A binder for this site had to cover a patch of aromatic and aliphatic side chains while accommodating the charged residues, mostly arginines and lysines, around its rim. The target was a Ras-related Rab protein from Heterotrichida, and the starting design was a 66-residue minibinder with two helices. All structures and binding outcomes here came from computational prediction, not from measurement.

Target sequence: MSFYKVLVIGDVGVGKTSMVNRIVYNTFSEKYKATIGCEFGLKIIEINGESIRIQLWDLAGQDRLGGISRLYCRDANGAIVVNDVTREGNLKQACAWKNSVDENVCMADGTPIPMVLCANKSDMLPPESSITDETIQRFALENKFVAGFLTSSKTGLNTNEALLQLVEKIMSKHKKTTDTTEESVRKQAARKLEPKTQSNAGKKGCC

Starting binder: GNEARLRMLRRMARAIARRWDYLDEQRALNPGDGELVAAIDREQEALIDALNEVMLQYALTLIAMQ

Modelled complex:
């Protein structure tokens, strides 16, 4: 059974677990008690008539100085970087998280896995704030995120939209990789198959 | 039941993470011990595989509950 692995990362207290609960259960707290802890979630979405299974890896209990452990990154297809839009330096922290992922995992073609920026707790911004959808999106694109969103796990603002745009990008990259692999397999069909090579331990990130 | 299985799988994932951290500490304490470092690297690769398997079983359990 195939599905996409999506990391949910960010500093302690930015609302990662609340965002996973919003995405998975469309509630702020109800499903927290029922079945699934805050560490792992499953979301099924429909895109172009296709059911896509998304496993969310909520790393809330794995707070580490300096970023994400290599233990969690292998075979990740994408990431949601969550920051608290009300904290000083929050955008710089978001980039540090992205860099940590880039150091540990990449696509088959060597490019970074797709990531979206979720500038969370936007419901707490004062009305006069200069932080807008436009400023977050511009920052995200300048820093090689697929997109950036003002989000609120509390109200649900843009949480599903961020996931959807991430998953569409993941699907686009996987389609290109699959097409390339199929082409390579057709060329090799005229020759004997060689034994499959296993990945070596300690592989570093590709970015 | 399935909820107990999910709790068990979360405990396994946490145990894997704790073992990983312990191995990182041992590497840092023994940087010049090449045989130990190689053994740590091999075990850490196995821990990655184990975590991926635990997470696969977690996802399959969630699907079965639907």
């Amino acid at each position: 059974m195939s599905f996409y692995k999506v990391l949910v990362i960010g500093d302690v207290g930015v609302g990662k677990t609340s965002m996973v609960n919003r995405i998975v259960y469309n509630t702020f707290s109800e499903k927290y008690k029922a079945t699934i802890g805050c560490e792992f979630g499953l979301k099924i979405i429909e895109i172009n008539g296709e059911s896509i299974r998304i496993q969310l890896w909520d790393l809330a209990g794995q707070d580490r100085l300096g970023g994400i452990s290599r233990l969690y990154c292998r075979d990740a297809n994408g990431a949601i970087v969550v920051n608290d839009v009300t904290r000083e330096g929050n955008l710089k922290q978001a980039c540090a998280w992205k860099n940590s992922v880039d150091e540990n995992v990449c696509m088959a073609d060597g490019t970074p896995i797709p990531m979206v920026l979720c500038a969370n707790k936007s419901d707490m911004l004062p009305p006069e704030s200069s932080i807008t959808d436009e400023t977050i999106q511009r920052f995200a694109l300048e820093n090689k995120f697929v997109a950036g969103f003002l989000t609120s796990s509390k109200t649900g603002l843009n949480t599903n939209e961020a996931l959807l745009q991430l998953v569409e990008k993941i699907m686009s990259k996987h389609k290109k990789t699959t097409d390339t692999t199929e082409e390579s397999v057709r060329k090799q069909a005229a020759r004997k198959l060689e034994p499959k090579t296993q990945s070596n331990a300690g592989k570093k990130g590709c970015c | 039941g399935n909820e107990a299985r999910l709790r068990m799988l979360r405990r396994m994932a946490r145990a894997i993470a704790r073992r990983w951290d312990y191995l990182d500490e041992q590497r840092a304490l023994n940087p010049g011990d090449g045989e130990l470092v190689a053994a740590i690297d091999r075990e850490q690769e196995a821990l990655i595989d184990a975590l991926n398997e635990v997470m696969l079983q977690y996802a399959l359990t969630l699907i079965a509950m639907q």

At the start, the binder's second helix laid Leu51, Met55 and their neighbours across the target's Phe3, Phe40, Leu42, Trp57, Leu71 and Tyr72. Its first helix reached the target's Arg70 and Leu71 through Trp20. Each mutant was made from, and compared with, the incumbent, the best design up to that point.

The first mutant carried E3H, in the binder's first helix, where the glutamate had no steady contact with the target. Predicted binding after E3H was about the same, and the incumbent stayed. The histidine found no lasting partner either, which probably explained the indifference.

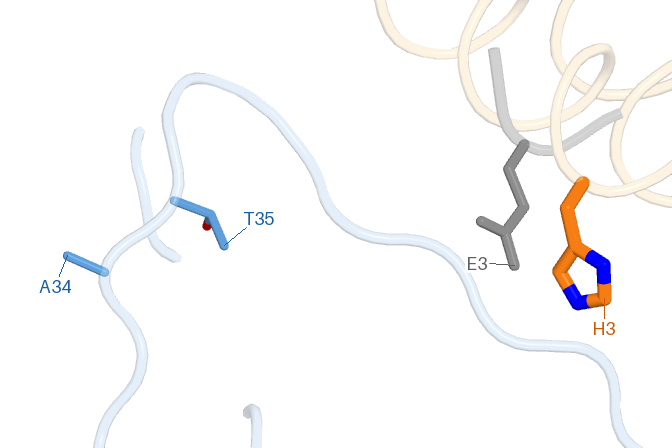
The E3H swap near the target's Ala34 and Thr35, with the old side chain in gray, the new one in orange and target residues in blue. In every panel, a dashed line is a polar contact in that particular model; the discussion ignores those that don't recur across predictions.

The next mutant combined W20Y and E45D. The binder's Trp20 had hydrogen-bonded to the target's Ser69 and rested against Arg70 and Leu71, while its Glu45 formed salt bridges with Arg70 and Arg74. The pair was predicted to enhance affinity, and this mutant became the incumbent. In a shifted pose, Tyr20 hydrogen-bonded to Arg70 and still covered Leu71, and Asp45 kept the bridge to Arg74. The binder's Asn52 gained a hydrogen bond to the Arg74 backbone, and its Leu60 and Ile63 reached the target's Phe3. The shorter side chains may have let the helices settle more closely, but neither swap could be credited alone.

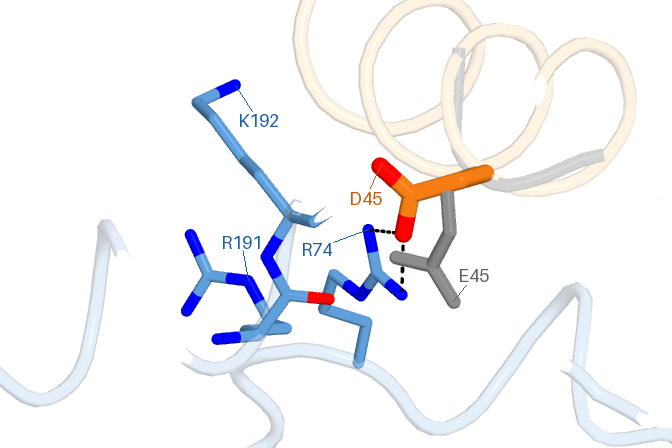
The E45D swap near the target's Arg74, Arg191 and Lys192, with the old binder laid onto the new pose.

N52W replaced that asparagine, which hydrogen-bonded to both the target's Lys5 and the backbone of Arg74. All told, the mutant was modelled to bind much more weakly and was dropped. Tryptophan lay against Lys5 but made neither bond, and as the pose moved, the binder's Leu56 and Leu60 came off the target's Phe3. A bulky ring seemed a poor substitute for a compact amide at this polar spot.

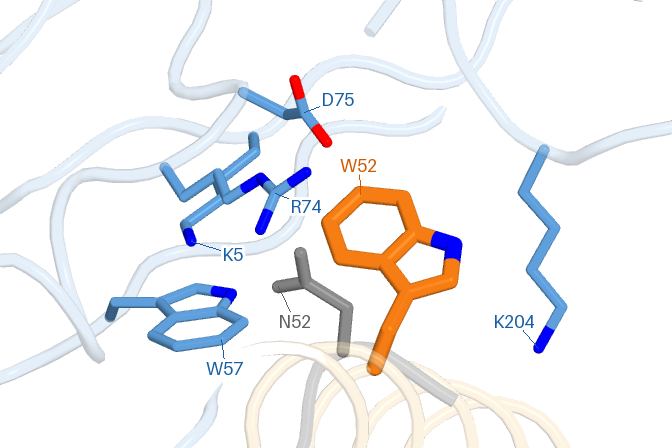
The N52W swap among the target's Lys5, Trp57, Arg74 and Asp75.

Y20L and R27F came together in the first helix. The binder's Tyr20 touched the target's Arg70 and Leu71, and its Arg27 sat close to the like charge of Arg70. In predicted binding, the mutant was far inferior to the incumbent. No reliable placement on the target emerged, so there were no contacts to interpret. Losing the ring at position 20 may have hurt, but so may the new phenylalanine.

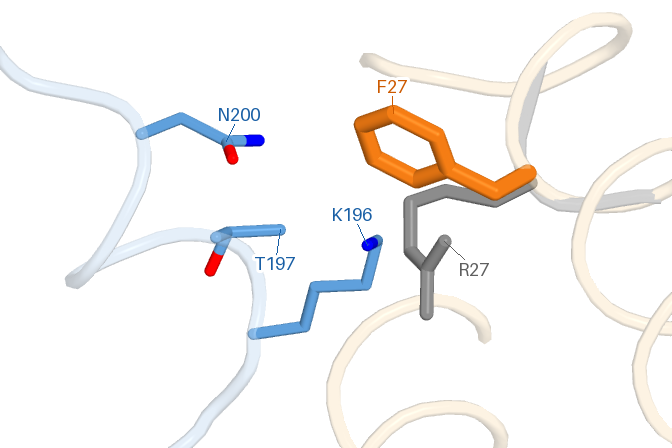
The R27F swap near the target's Lys196, Thr197 and Asn200, with the mutant laid onto the earlier design's pose.

D49Q exchanged a second-helix aspartate, salt-bridged to the target's Arg74, for a neutral amide. This mutant was expected to bind far less strongly and was set aside. It too could not be positioned with confidence. Glutamine can hydrogen-bond but carries no charge, suggesting that polarity alone was not enough opposite Arg74.

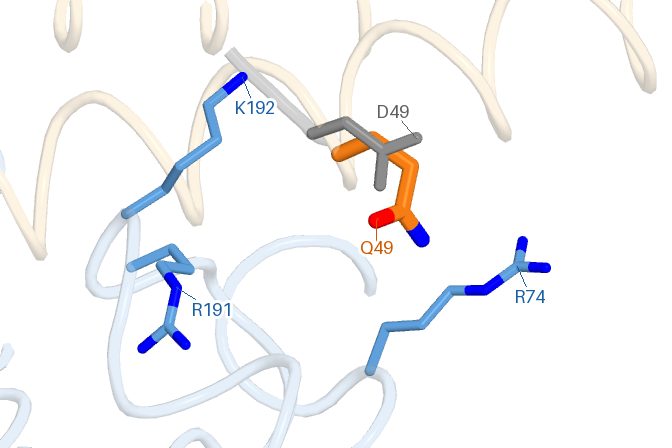
The D49Q swap near the target's Arg74, Arg191 and Lys192.

Another mutant paired L51F with L60G. The binder's Leu51 nestled among the target's Trp57, Leu71 and Tyr72, and its Leu60 leaned on Phe3. Computed binding after these swaps was much weaker, and neither was kept. Phe51 held Leu71 and Tyr72 but lost Trp57, while Gly60 made no steady contact. The binder's Asp45 also lost its bridge to Arg74, and Asn52 lost both hydrogen bonds. The larger ring may have fitted badly, and glycine both removes packing surface and tends to destabilize helices, but the effects could not be separated.

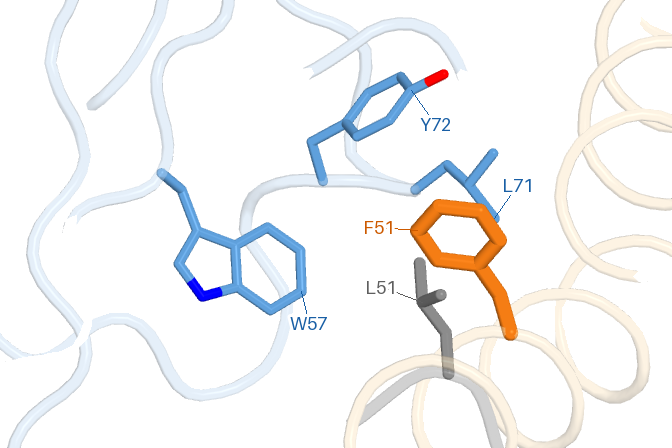
The L51F swap beside the target's Trp57, Leu71 and Tyr72.

D49K put a positive charge in place of the binder aspartate that paired with the target's Arg74. The prediction classed it as strongly affinity-lowering, and the incumbent stood. Again no dependable pose appeared. As with glutamine, the salt bridge could no longer form, and lysine would presumably have added repulsion from the arginine.

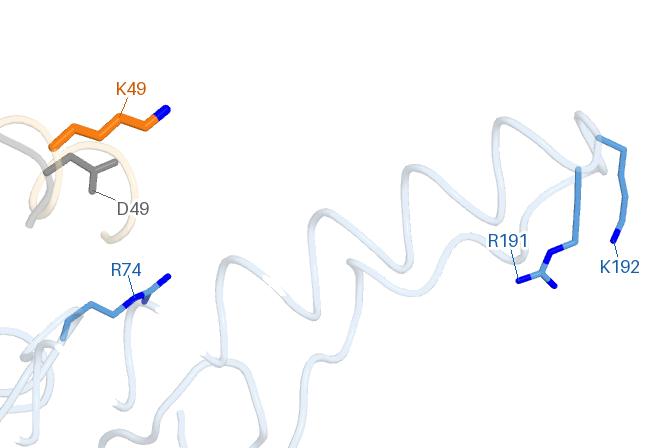
The D49K swap near the target's Arg74, Arg191 and Lys192.

A13F enlarged a first-helix alanine that only grazed the target's Ile36. Overall, the mutant was predicted to bind more weakly and was not carried forward. The phenylalanine did reach the target's Phe40 and Tyr72, but the pose shifted. Making room for the ring may have cost more than its new contacts returned.

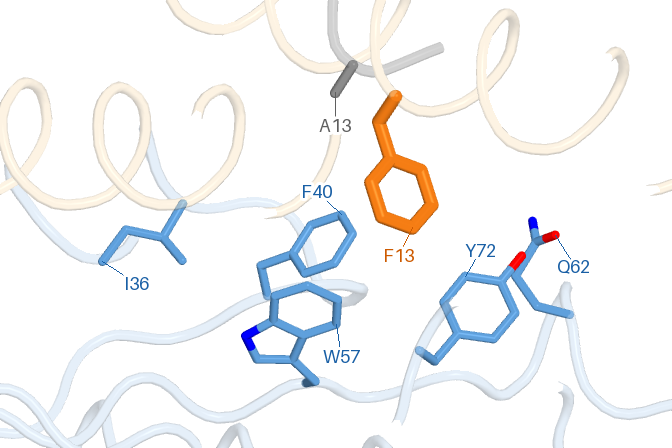
The A13F swap among the target's Ile36, Phe40, Trp57 and Tyr72.

D41I changed a second-helix aspartate that just brushed Lys196 and Thr197, near the target's C-terminus. As modelled, the swap left the binder inferior to the incumbent. Isoleucine had no steady target contact. Removing an acid near a lysine could have mattered, but such faint contacts did not really explain the loss.

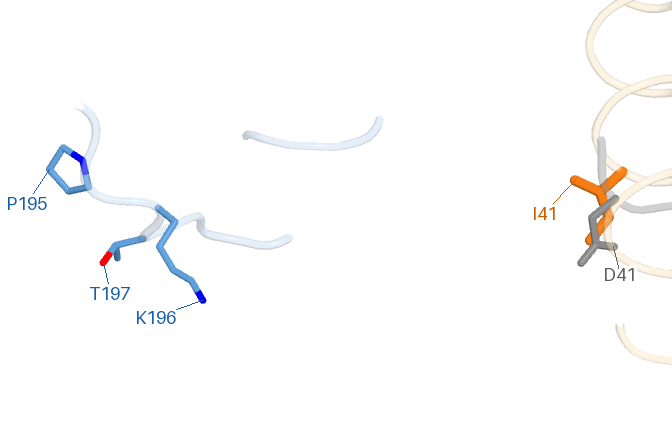
The D41I swap near the target's Pro195, Lys196 and Thr197.

A59S added a hydroxyl to a second-helix alanine that sat against the target's Phe3. The mutant was expected to bind more strongly and took over as incumbent. Serine kept Phe3, touched Leu42 and hydrogen-bonded to the target's Gln55. Elsewhere, the binder's Tyr58 reached the target's Ala34, and its Gln66 bonded to Tyr32. Serine was apparently small enough to preserve close packing while offering a partner to a polar residue beside the hydrophobic patch.

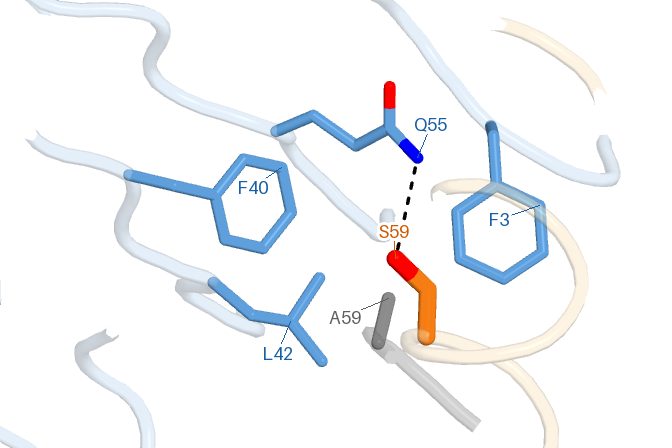
The A59S swap among the target's Phe3, Phe40, Leu42 and Gln55.

N2Y altered the binder's N-terminal end, where the asparagine had no regular partner on the target. Predicted binding after N2Y was stronger, making this the new incumbent. The tyrosine made no steady target contact itself. However, the binder's Glu3 and Leu6 now lay against the target's Tyr32, with Glu3 hydrogen-bonding to it while Gln66 ceased to. The benefit was presumably indirect, perhaps through the seating of the first helix.

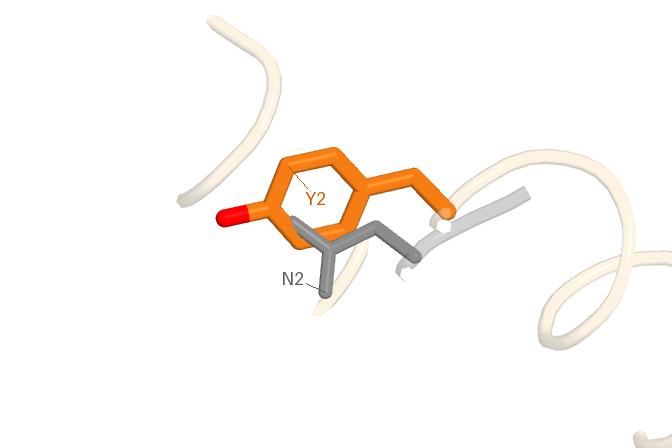
The N2Y swap, with no target residue close enough to be drawn.

D45L and I63V were tested together. By now the binder's Asp45 bridged both Arg70 and Arg74 of the target, and its Ile63 contacted Phe3 and Arg53. The pair was computed to lower affinity sharply and was discarded. Leu45 hardly reached Arg74, Val63 lay against the target's Met1 instead, and the binder's Glu3 and Leu6 let go of Tyr32. Losing the salt bridges was a plausible cause, although the smaller valine could have shared the blame.

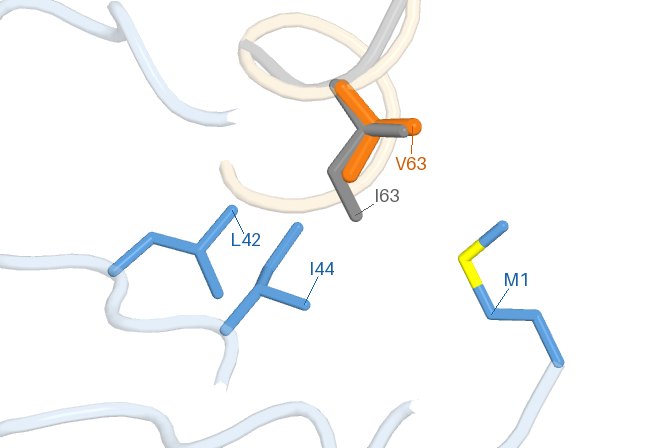
The I63V swap near the target's Met1, Leu42 and Ile44, with the old binder laid onto the new pose.

A further mutant joined D49F with Q66R. The binder's Asp49 paired with the target's Arg74, despite lying near the like-charged Asp75, and its terminal Gln66 skimmed Phe28. Taken together, the swaps were predicted to weaken binding greatly, and the incumbent remained. Phe49 had no stable contact, Arg66 only brushed the target's Leu42 and Ile44, and Glu3 and Leu6 again left Tyr32. The arginine's share was unknown, but the result agreed with the other replacements of Asp49, all of which removed its negative charge.

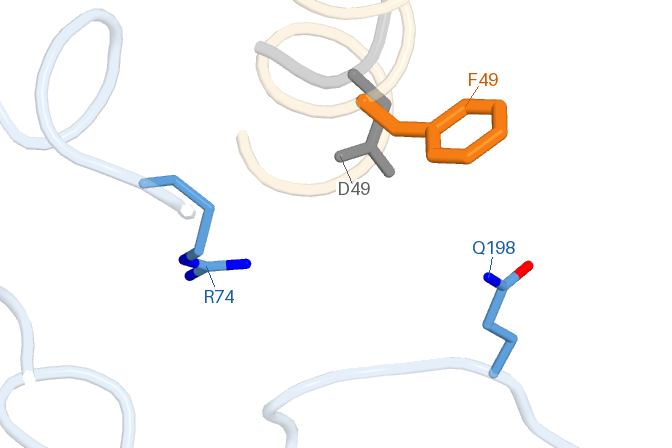
The D49F swap near the target's Arg74 and Gln198.

A17L enlarged a first-helix alanine in light contact with the target's Ile36, Leu71 and Tyr72. In modelled binding, this mutant fell far below the incumbent. Leucine pressed on Ile36, Gly37 and Leu71, but the binder's Leu51 lost the target's Tyr72, and its Met65 lost Phe28. As at position 13, extra bulk seemed to disturb the existing fit.

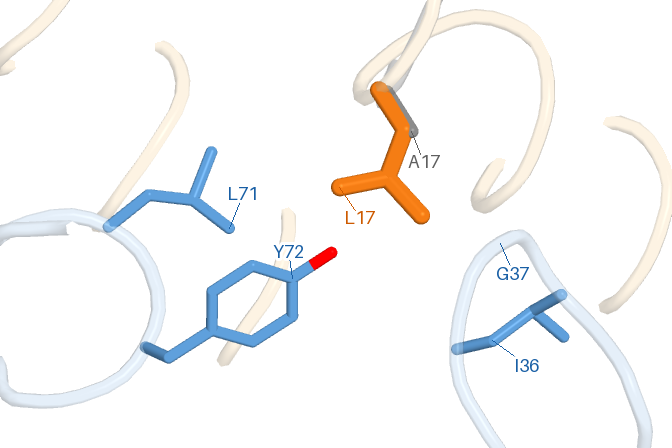
The A17L swap among the target's Ile36, Gly37, Leu71 and Tyr72.

Y20F removed the hydroxyl from the binder's Tyr20, which at this stage simply rested on the target's Leu71. The mutant was predicted to bind about as strongly, so the incumbent was retained. Phenylalanine covered Leu71 and Arg70, and the binder's Gln44 gained a hydrogen bond to Arg70. The hydroxyl therefore appeared dispensable in this setting.

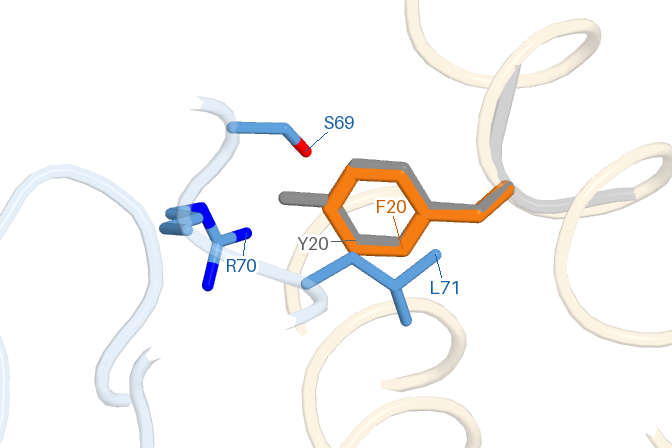
The Y20F swap beside the target's Ser69, Arg70 and Leu71, with the old binder laid onto the new pose.

The best design overall carried N2Y, W20Y, E45D and A59S. It was predicted to bind far better than the starting design, with a confidently modelled interface.

Final binder: GYEARLRMLRRMARAIARRYDYLDEQRALNPGDGELVAAIDREQDALIDALNEVMLQYSLTLIAMQ

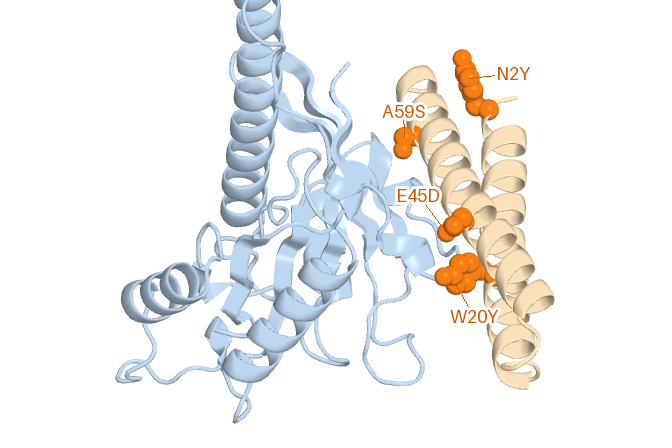
The whole final complex, with the target in pale blue, the binder in pale orange and the side chains that differ from the start as orange spheres.

For this target, the predictions favored a hydrophobic second-helix face with well-matched polar edges. The binder's Ile48, Leu51 and Met55 covered the target's Leu71, Tyr72, Trp57 and Phe40, while its Leu56, Leu60, Leu62 and Ile63 extended over Phe3 and Leu42, though none was varied alone. The clearest preference was for aspartate at binder position 49, opposite the target's Arg74, supported by an acid at 45. Compact hydrogen-bonding side chains were favored too: Asn52 for the target's Lys5 and Arg74 backbone, and Ser59 for its Gln55.

On the first helix, the predictions favored alanines at 13 and 17, accepted either tyrosine or phenylalanine at 20, and preferred Tyr2, which came with Glu3 and Leu6 settling on the target's Tyr32. They weighed against neutralizing or reversing the acids facing Arg74, making Asp41 hydrophobic, and adding bulk at 13, 17 or 52, even when the larger side chain made contacts of its own.